Antibody substitutions against an insect SAM domain

A loop tryptophan, next to a helix rich in lysine and arginine, marks the site where an antibody Fv is modelled on this SAM domain-containing protein from Endopterygota. All structures and binding effects here are computed, not measured.

Target: MVEEVVNTNNKSKNRTARPRPVYLWNVLDVQKWLRRHCSDYYQSYHEKFLYHDITGRALLRLNENILMRLGIEDKEHRMDIWREIMKLHLKTDILEIRDIERRNNMNYD

Starting antibody: VH: EVQLVQSGAEVKKPGASVKVSCKASGYTFTGFAIHWVRQAPGQGLEWIGGILPHNRETFYRRKFQGRVTMTADTSTSTVYMELSSLRSEDTAVYYCARFSEDEDGSAYWGQGTLVTVSS VL: DVQVTQSPSSLSASVGDRVTITCRSSESVAFYFNDYDLSWYLHKPGKAPQLLIYEASKRASGVPDRFSGSGSGTDFTLTISSLQPEDFATYYCQQYESGIWTFGQGTKVEIK

A model of the two together, with the target as the first chain:
Amino acid sequence: MVEEVVNTNNKSKNRTARPRPVYLWNVLDVQKWLRRHCSDYYQSYHEKFLYHDITGRALLRLNENILMRLGIEDKEHRMDIWREIMKLHLKTDILEIRDIERRNNMNYD
Amino acid sequence: EVQLVQSGAEVKKPGASVKVSCKASGYTFTGFAIHWVRQAPGQGLEWIGGILPHNRETFYRRKFQGRVTMTADTSTSTVYMELSSLRSEDTAVYYCARFSEDEDGSAYWGQGTLVTVSS
Amino acid sequence: DVQVTQSPSSLSASVGDRVTITCRSSESVAFYFNDYDLSWYLHKPGKAPQLLIYEASKRASGVPDRFSGSGSGTDFTLTISSLQPEDFATYYCQQYESGIWTFGQGTKVEIK
Repeated sequence: MVEEVVNTNNKSKNRTARPRPVYLWNVLDVQKWLRRHCSDYYQSYHEKFLYHDITGRALLRLNENILMRLGIEDKEHRMDIWREIMKLHLKTDILEIRDIERRNNMNYD
Repeated sequence: EVQLVQSGAEVKKPGASVKVSCKASGYTFTGFAIHWVRQAPGQGLEWIGGILPHNRETFYRRKFQGRVTMTADTSTSTVYMELSSLRSEDTAVYYCARFSEDEDGSAYWGQGTLVTVSS
Repeated sequence: DVQVTQSPSSLSASVGDRVTITCRSSESVAFYFNDYDLSWYLHKPGKAPQLLIYEASKRASGVPDRFSGSGSGTDFTLTISSLQPEDFATYYCQQYESGIWTFGQGTKVEIK
């Protein structure tokens, strides 16, 4: 959980500190995520993601078997990348839960 | 070493089109986007758009939508930017650049191409 | 469209001065929780722009440590701790989002 997601006072009233939803990521956003969060694997595999036009929507649907078909033949590499993808699912769920709580606070206070 | 080499200066009349080339070397051309930025005399830097060469997907600033076309030739590792319906305010130095924020803090820019639009 | 505004538009300073330039984006520049897609460039006439800071606070390769960046959300700052003769130039902040670059209008740093 990061600081700009938890905005509890009025110092940032005119801005929300929420990252863009992963399902809106284009191929370039996926490349940046791969570099920053799968950095040990970026040089080896970023072109495979790019050549298959992996967007955020596609990224969220990847599993170990699909990663193997993309050409990531090392099992430990596939598991490490898949673990990072699972973190994206979790963060997406956390953001959705916070949206539900925000709407409830506005509507039922 | 990464290099971006642009075509030479151009002089055009209002209403014409200009096509500037940017030849890339020293890296896998299809692995990175190429962006175009201009600077008119006395003005700031202005992003025009970018292209992802492997699939030719383009991203244009709304201001230029309809006047700009970017293309890529993977066989020559060259990106082209064409700007049509030229006006005097299009007089500028045009740069190509490789997107660098994702890669160890390196930025790669072409040498710039002066395009002058005058009657 | 995202709008990026720098302040001030110009300033006069002497060698050795501390210079602070601010950049405000109309929308948050956070990419993924802790990732801010905000860069700072130095630009001199006749030369290509030079990257100084990327990801809000990281110095680009070969950039002296007198340059530092800070900020989060929508508000970002470039600081030059002790201005040198070669630092008189125009500075731009630049936001990146999904292939789109947005430059601030620039801040010209002139000799006093």

Antibody residues carry H: for the heavy chain or L: for the light chain, and target residues have no prefix. Numbering is sequential along each chain. Each step makes a substitution in the reference, the best design so far.

Q: L:Ser28, in CDR-L1, grazes Thr16. Should I expect L:Ser28Tyr to leave binding intact, or change it?

A: Expect it to stay about the same, so the reference stands. The tyrosine lies against Ala17 and Arg18, but covering this target loop appears to add little.

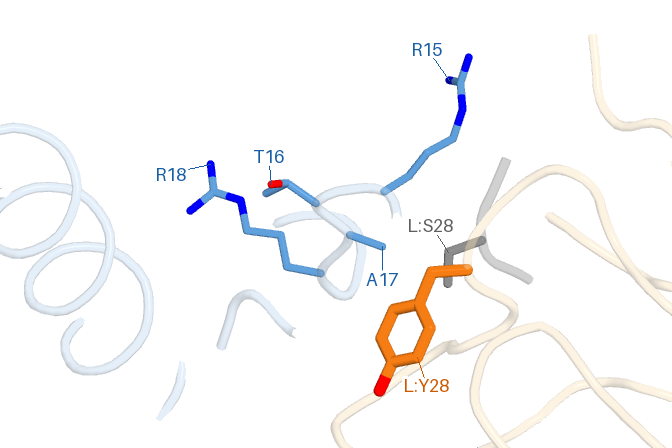
L:Ser28Tyr, with the old side chain gray, the new one orange, and target residues Thr16, Ala17 and Arg18 blue. Here and below, any dashes link polar atoms that lie close in one sampled model; the description keeps to bonds found in a majority of the models.

Q: L:Tyr96, in CDR-L3, rests against Lys32. How would you characterise the effect of L:Tyr96Phe?

A: Very unfavourable: predicted binding suffers greatly, and tyrosine stays. The variant cannot be placed reliably on the target. Only a hydroxyl is removed, which suggests that it has an important polar role.

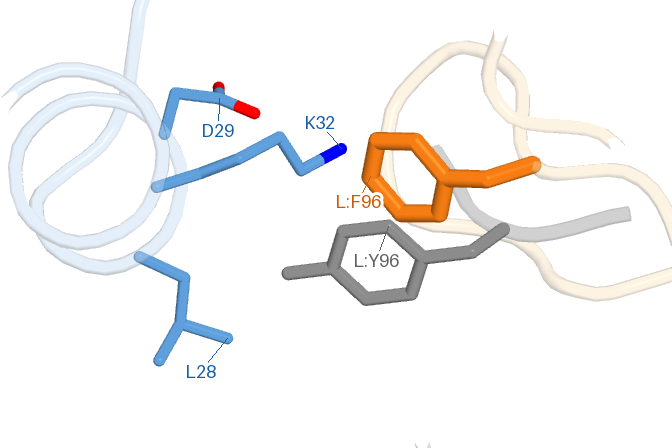
L:Tyr96Phe with Leu28, Asp29 and Lys32.

Q: L:Glu27, in CDR-L1, makes no lasting contact with the target. Does L:Glu27Ser sacrifice binding strength?

A: No, predicted strength is roughly preserved, and the reference is unchanged. Serine makes no lasting contact either. Elsewhere, L:Ser28 gains a hydrogen bond to the Arg18 backbone, and L:Tyr96 replaces L:Ser98 in bonding to Asp29.

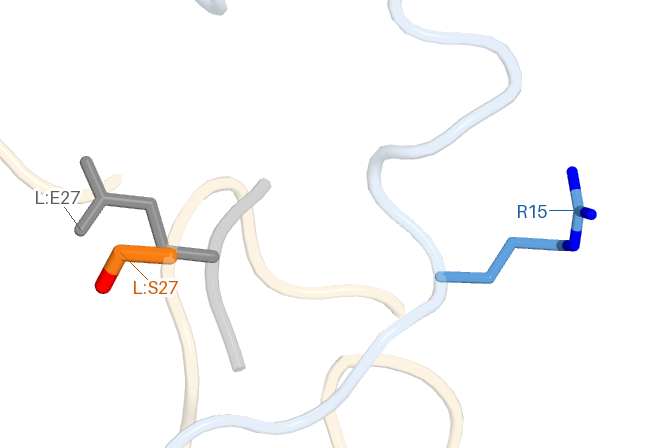
L:Glu27Ser with Arg15.

Q: H:Asp104, in CDR-H3, has no consistent target partner. Is H:Asp104Asn better, worse, or the same as the reference?

A: About the same in predicted binding, and it is not kept. Asparagine also finds no partner, so the charge here seems to matter little.

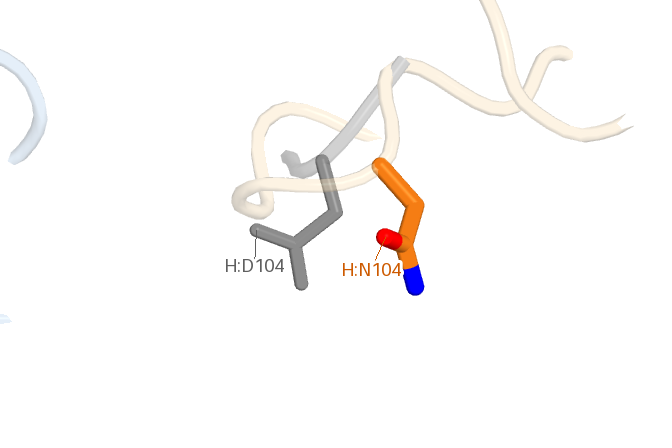
H:Asp104Asn, with the old binder laid onto the new pose and no target residue close enough to draw.

Q: L:Phe33, in CDR-L1, lies against Pro19, Lys91 and Leu95. Verdict on L:Phe33Val?

A: Neutral in the prediction, so the reference holds. Valine only brushes Lys91, and L:Phe31 loses contact with Trp33. The ring at L:33 appears dispensable despite its packing.

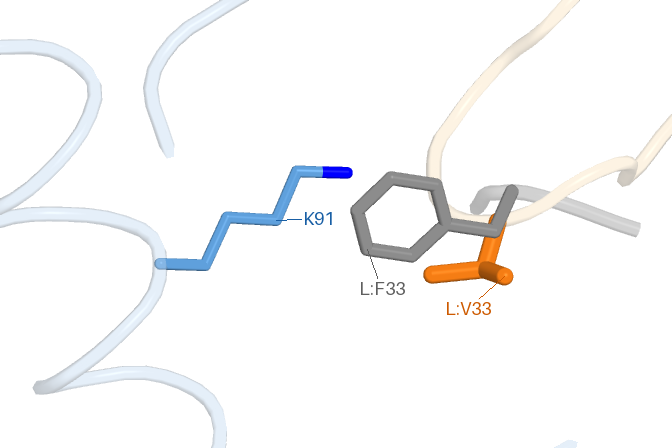
L:Phe33Val with Lys91, the old binder laid onto the new pose.

Q: H:Asp102, in CDR-H3, just reaches Arg35. Should I expect H:Asp102Glu to change binding?

A: No, expect much the same, and aspartate stays. The longer acid still only skims Arg35, so its reach apparently brings nothing useful.

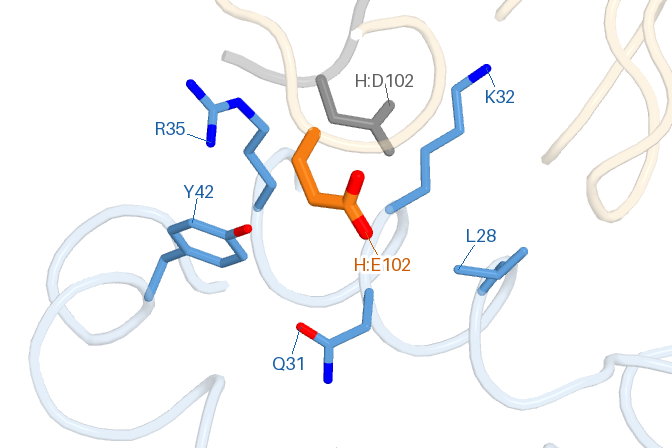
H:Asp102Glu with Lys32, Arg35 and Tyr42.

Q: H:Glu103, in CDR-H3, lightly touches Arg35 and Tyr42. What is the effect of H:Glu103Trp?

A: Neutral: computed binding is essentially unaltered, and the substitution is dropped. Tryptophan settles against Tyr42 and Gln43, but added contact need not improve a design.

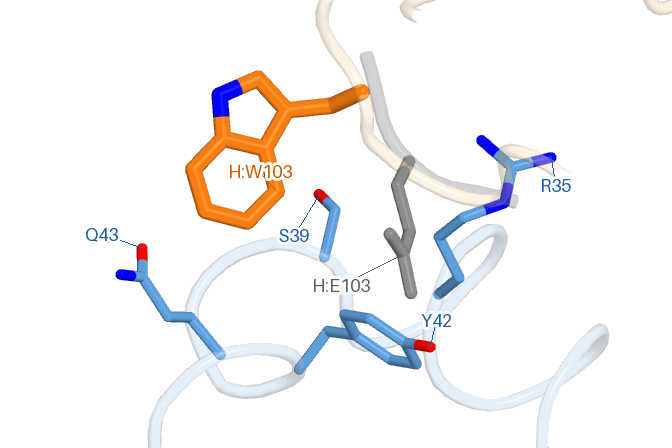
H:Glu103Trp with Arg35, Tyr42 and Gln43, the old binder laid onto the new pose.

Q: L:Asp35, in CDR-L1, forms a salt bridge with Arg36 and a hydrogen bond to His37. Does L:Asp35Glu sacrifice binding strength?

A: No, predicted strength improves, and this becomes the reference. Glutamate keeps both interactions, while L:Ala30 now meets Pro19. The extra methylene may let the acid reach the basic helix while its own loop sits more comfortably.

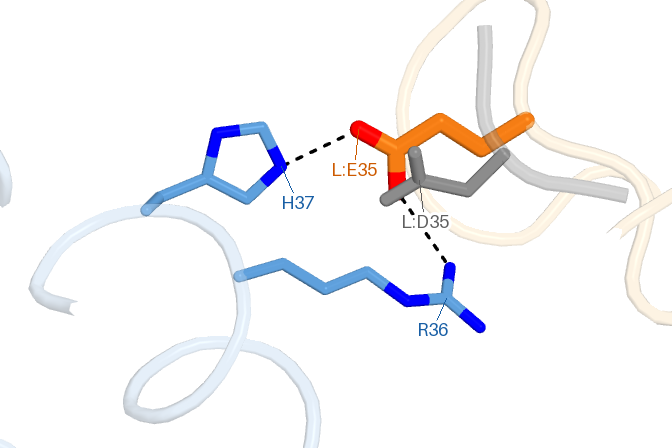
L:Asp35Glu with Arg36 and His37.

Q: H:Leu52, in CDR-H2, sits against Leu28. Is H:Leu52Arg better, worse, or the same as the reference?

A: Far worse in predicted binding, so leucine stays. No dependable pose emerges. A long, charged side chain probably suits this hydrophobic contact poorly, especially on a site already rich in positive charge.

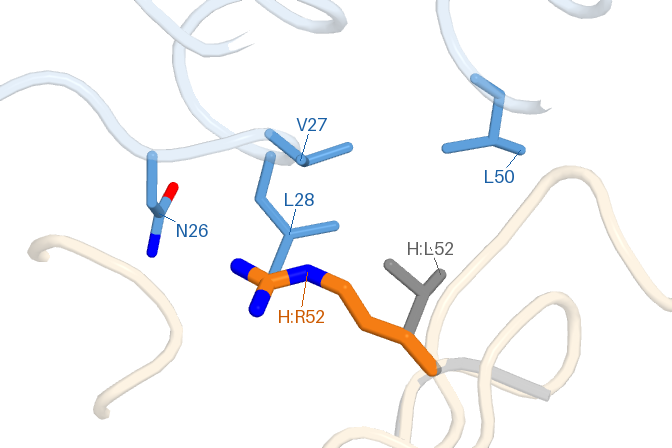
H:Leu52Arg with Val27, Leu28 and Leu50, the variant laid onto the earlier design's pose.

Q: L:Ser98, in CDR-L3, hydrogen-bonds to Arg20 and Asp29 and, through its backbone, to Asn26. Verdict on L:Ser98Phe?

A: Strongly detrimental to predicted binding, and serine stays. Phenylalanine leans on Arg20 but makes none of those bonds. L:Ala30 also parts from Pro19, and L:Tyr32 from Trp33. Both the lost hydroxyl and the added bulk may contribute.

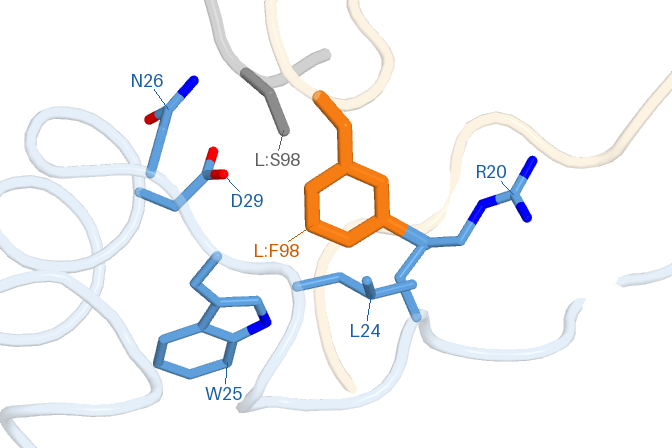
L:Ser98Phe with Arg20, Asn26 and Asp29.

Q: L:Phe33 still touches Pro19, Lys91 and Leu95 in the reference. Should I expect L:Phe33Asp to leave binding intact, or change it?

A: Expect a change for the better, which is carried forward. Aspartate only grazes His37 and Lys91, but the L:Tyr32 backbone now hydrogen-bonds to Lys91, H:Leu52 meets Leu50, and H:Glu101 lies against Arg35. Since valine removes the ring without benefit, the gain may come from negative charge near basic residues or a shift in the loop. The aspartate itself shows no salt bridge.

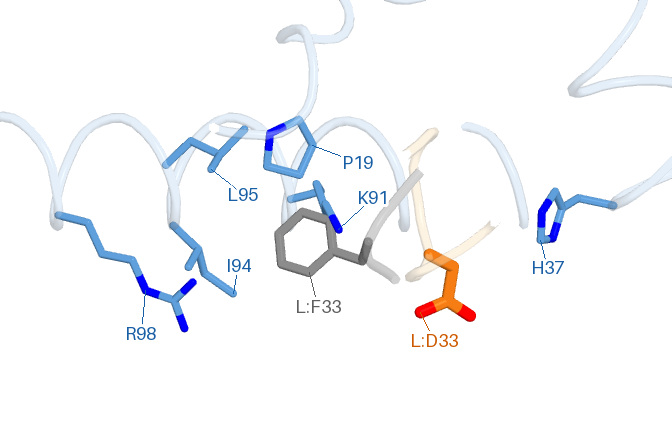
L:Phe33Asp with Pro19, His37, Lys91, Leu95 and Arg98.

Q: H:Gly31, in CDR-H1, makes faint contact with His46 and Leu50. How would you characterise H:Gly31Tyr?

A: Favourable: modelled binding improves, giving a new reference. Tyrosine lies along His46, Glu47 and Leu50 and hydrogen-bonds to Glu47. Covering this helical surface seems to outweigh the losses, as H:Thr28 leaves Glu47 and H:Leu52 leaves Leu50.

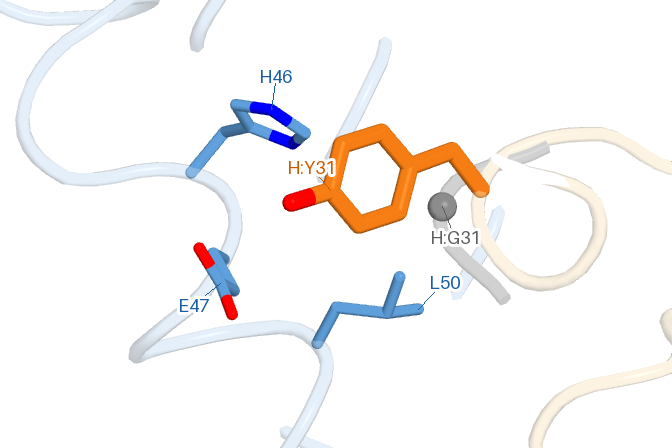
H:Gly31Tyr with His46, Glu47 and Leu50.

Q: L:Ser98 retains its bonds to Arg20, Asn26 and Asp29. Does L:Ser98His sacrifice binding strength?

A: Yes, predicted strength falls, and serine stays. Histidine hydrogen-bonds to Arg20 and Asp29 and presses against Arg20 and Asn26, but the backbone bond to Asn26 goes. So do the links from H:Asn55 to Asp53, H:Glu101 to Arg36 and the L:Tyr32 backbone to Lys91, though the H:Glu101 backbone gains one to Arg35. Polarity may explain why histidine fares less badly than phenylalanine, but both seem too large.

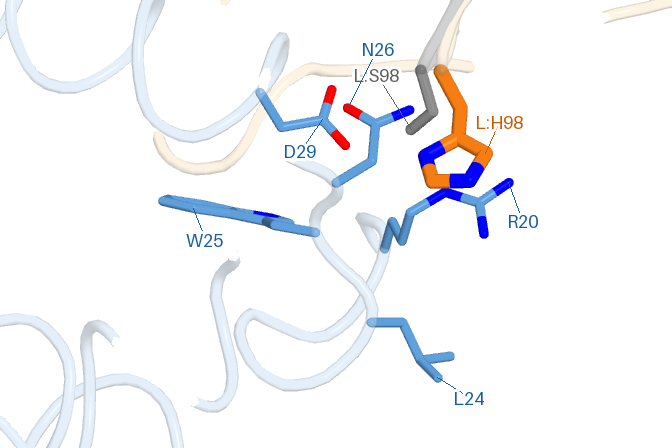
L:Ser98His with Arg20, Asn26 and Asp29.

Q: H:Phe59, in CDR-H2, rests on Leu28. Is H:Phe59Asn better, worse, or the same as the reference?

A: Worse in computed binding, and it is not kept. Asparagine finds no stable contact, H:Ala33 loses Leu28, and hydrogen bonds to Asp53 and Lys91 drop out. New light-chain contacts with Pro19 and Arg20 apparently cannot make up for uncovering the hydrophobic Leu28.

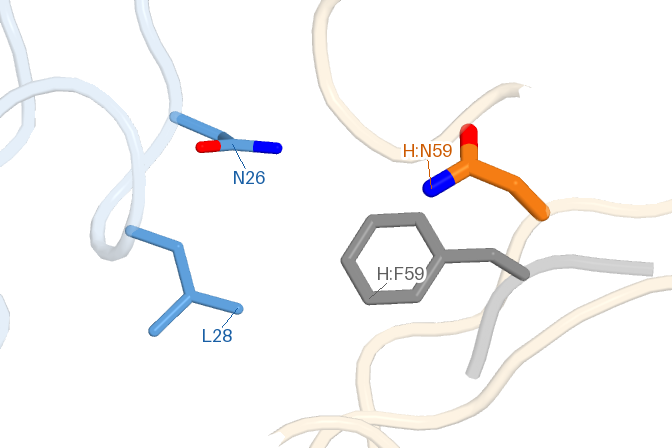
H:Phe59Asn with Asn26 and Leu28.

Q: L:Phe31, in CDR-L1, nestles among Trp25, Asp29, Lys32 and Trp33. Verdict on L:Phe31His?

A: Detrimental in the prediction, so phenylalanine stays. Histidine keeps those neighbours and adds a hydrogen bond to the Asp29 backbone. Antibody acids gain contacts with Lys32 and His37, while L:Tyr32 loses its bond to Lys91. The contacts do not readily explain the decline, though a smaller, more polar ring may suit the tryptophans less well.

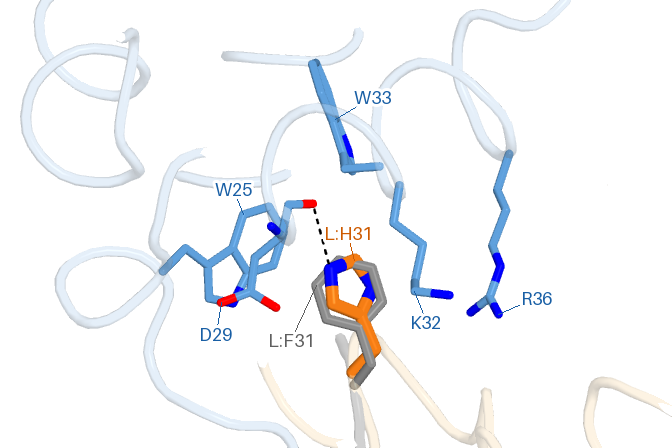
L:Phe31His with Trp25, Asp29, Lys32 and Trp33.

The best design in the series combines L:Asp35Glu, L:Phe33Asp and H:Gly31Tyr. It is predicted to bind far better than the start, with a confidently modelled interface.

Final antibody: VH: EVQLVQSGAEVKKPGASVKVSCKASGYTFTYFAIHWVRQAPGQGLEWIGGILPHNRETFYRRKFQGRVTMTADTSTSTVYMELSSLRSEDTAVYYCARFSEDEDGSAYWGQGTLVTVSS VL: DVQVTQSPSSLSASVGDRVTITCRSSESVAFYDNEYDLSWYLHKPGKAPQLLIYEASKRASGVPDRFSGSGSGTDFTLTISSLQPEDFATYYCQQYESGIWTFGQGTKVEIK

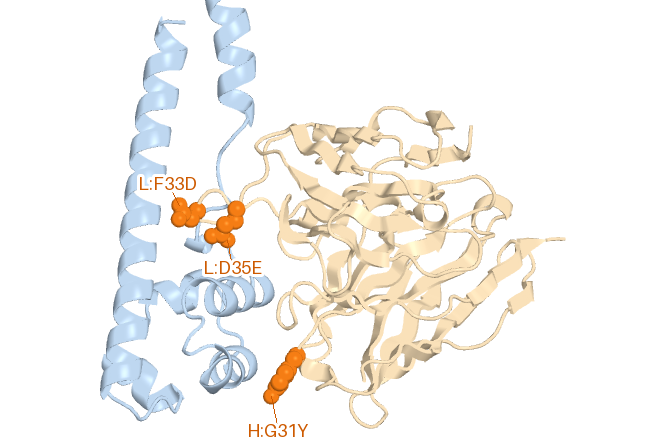
The final complex, with the target pale blue, the binder pale orange and side chains that differ from the start as orange spheres.

The predictions favour an interface of hydrophobic packing supported by acids. L:Phe31 and L:Tyr32 supply aromatic rings against Trp25 and Trp33, H:Leu52 and H:Phe59 cover Leu28, and H:Tyr31 offers a ring and a hydroxyl around Glu47. The acids L:Glu35, L:Asp37, L:Glu55 and H:Glu101 face the basic helix bearing Lys32, Arg35 and Arg36, while L:Glu97 pairs with Arg20. H:His54 and H:Asn55 hydrogen-bond to Asp53.

Among the residues tried, the predictions prefer glutamate at L:35, aspartate at L:33, tyrosine at L:96 and a small, polar serine at L:98. Extra aromatic bulk at L:28 or H:103 brings no clear gain. They argue against removing the L:Tyr96 hydroxyl, placing a ring at L:98, or putting polar or charged side chains at L:31, H:52 or H:59.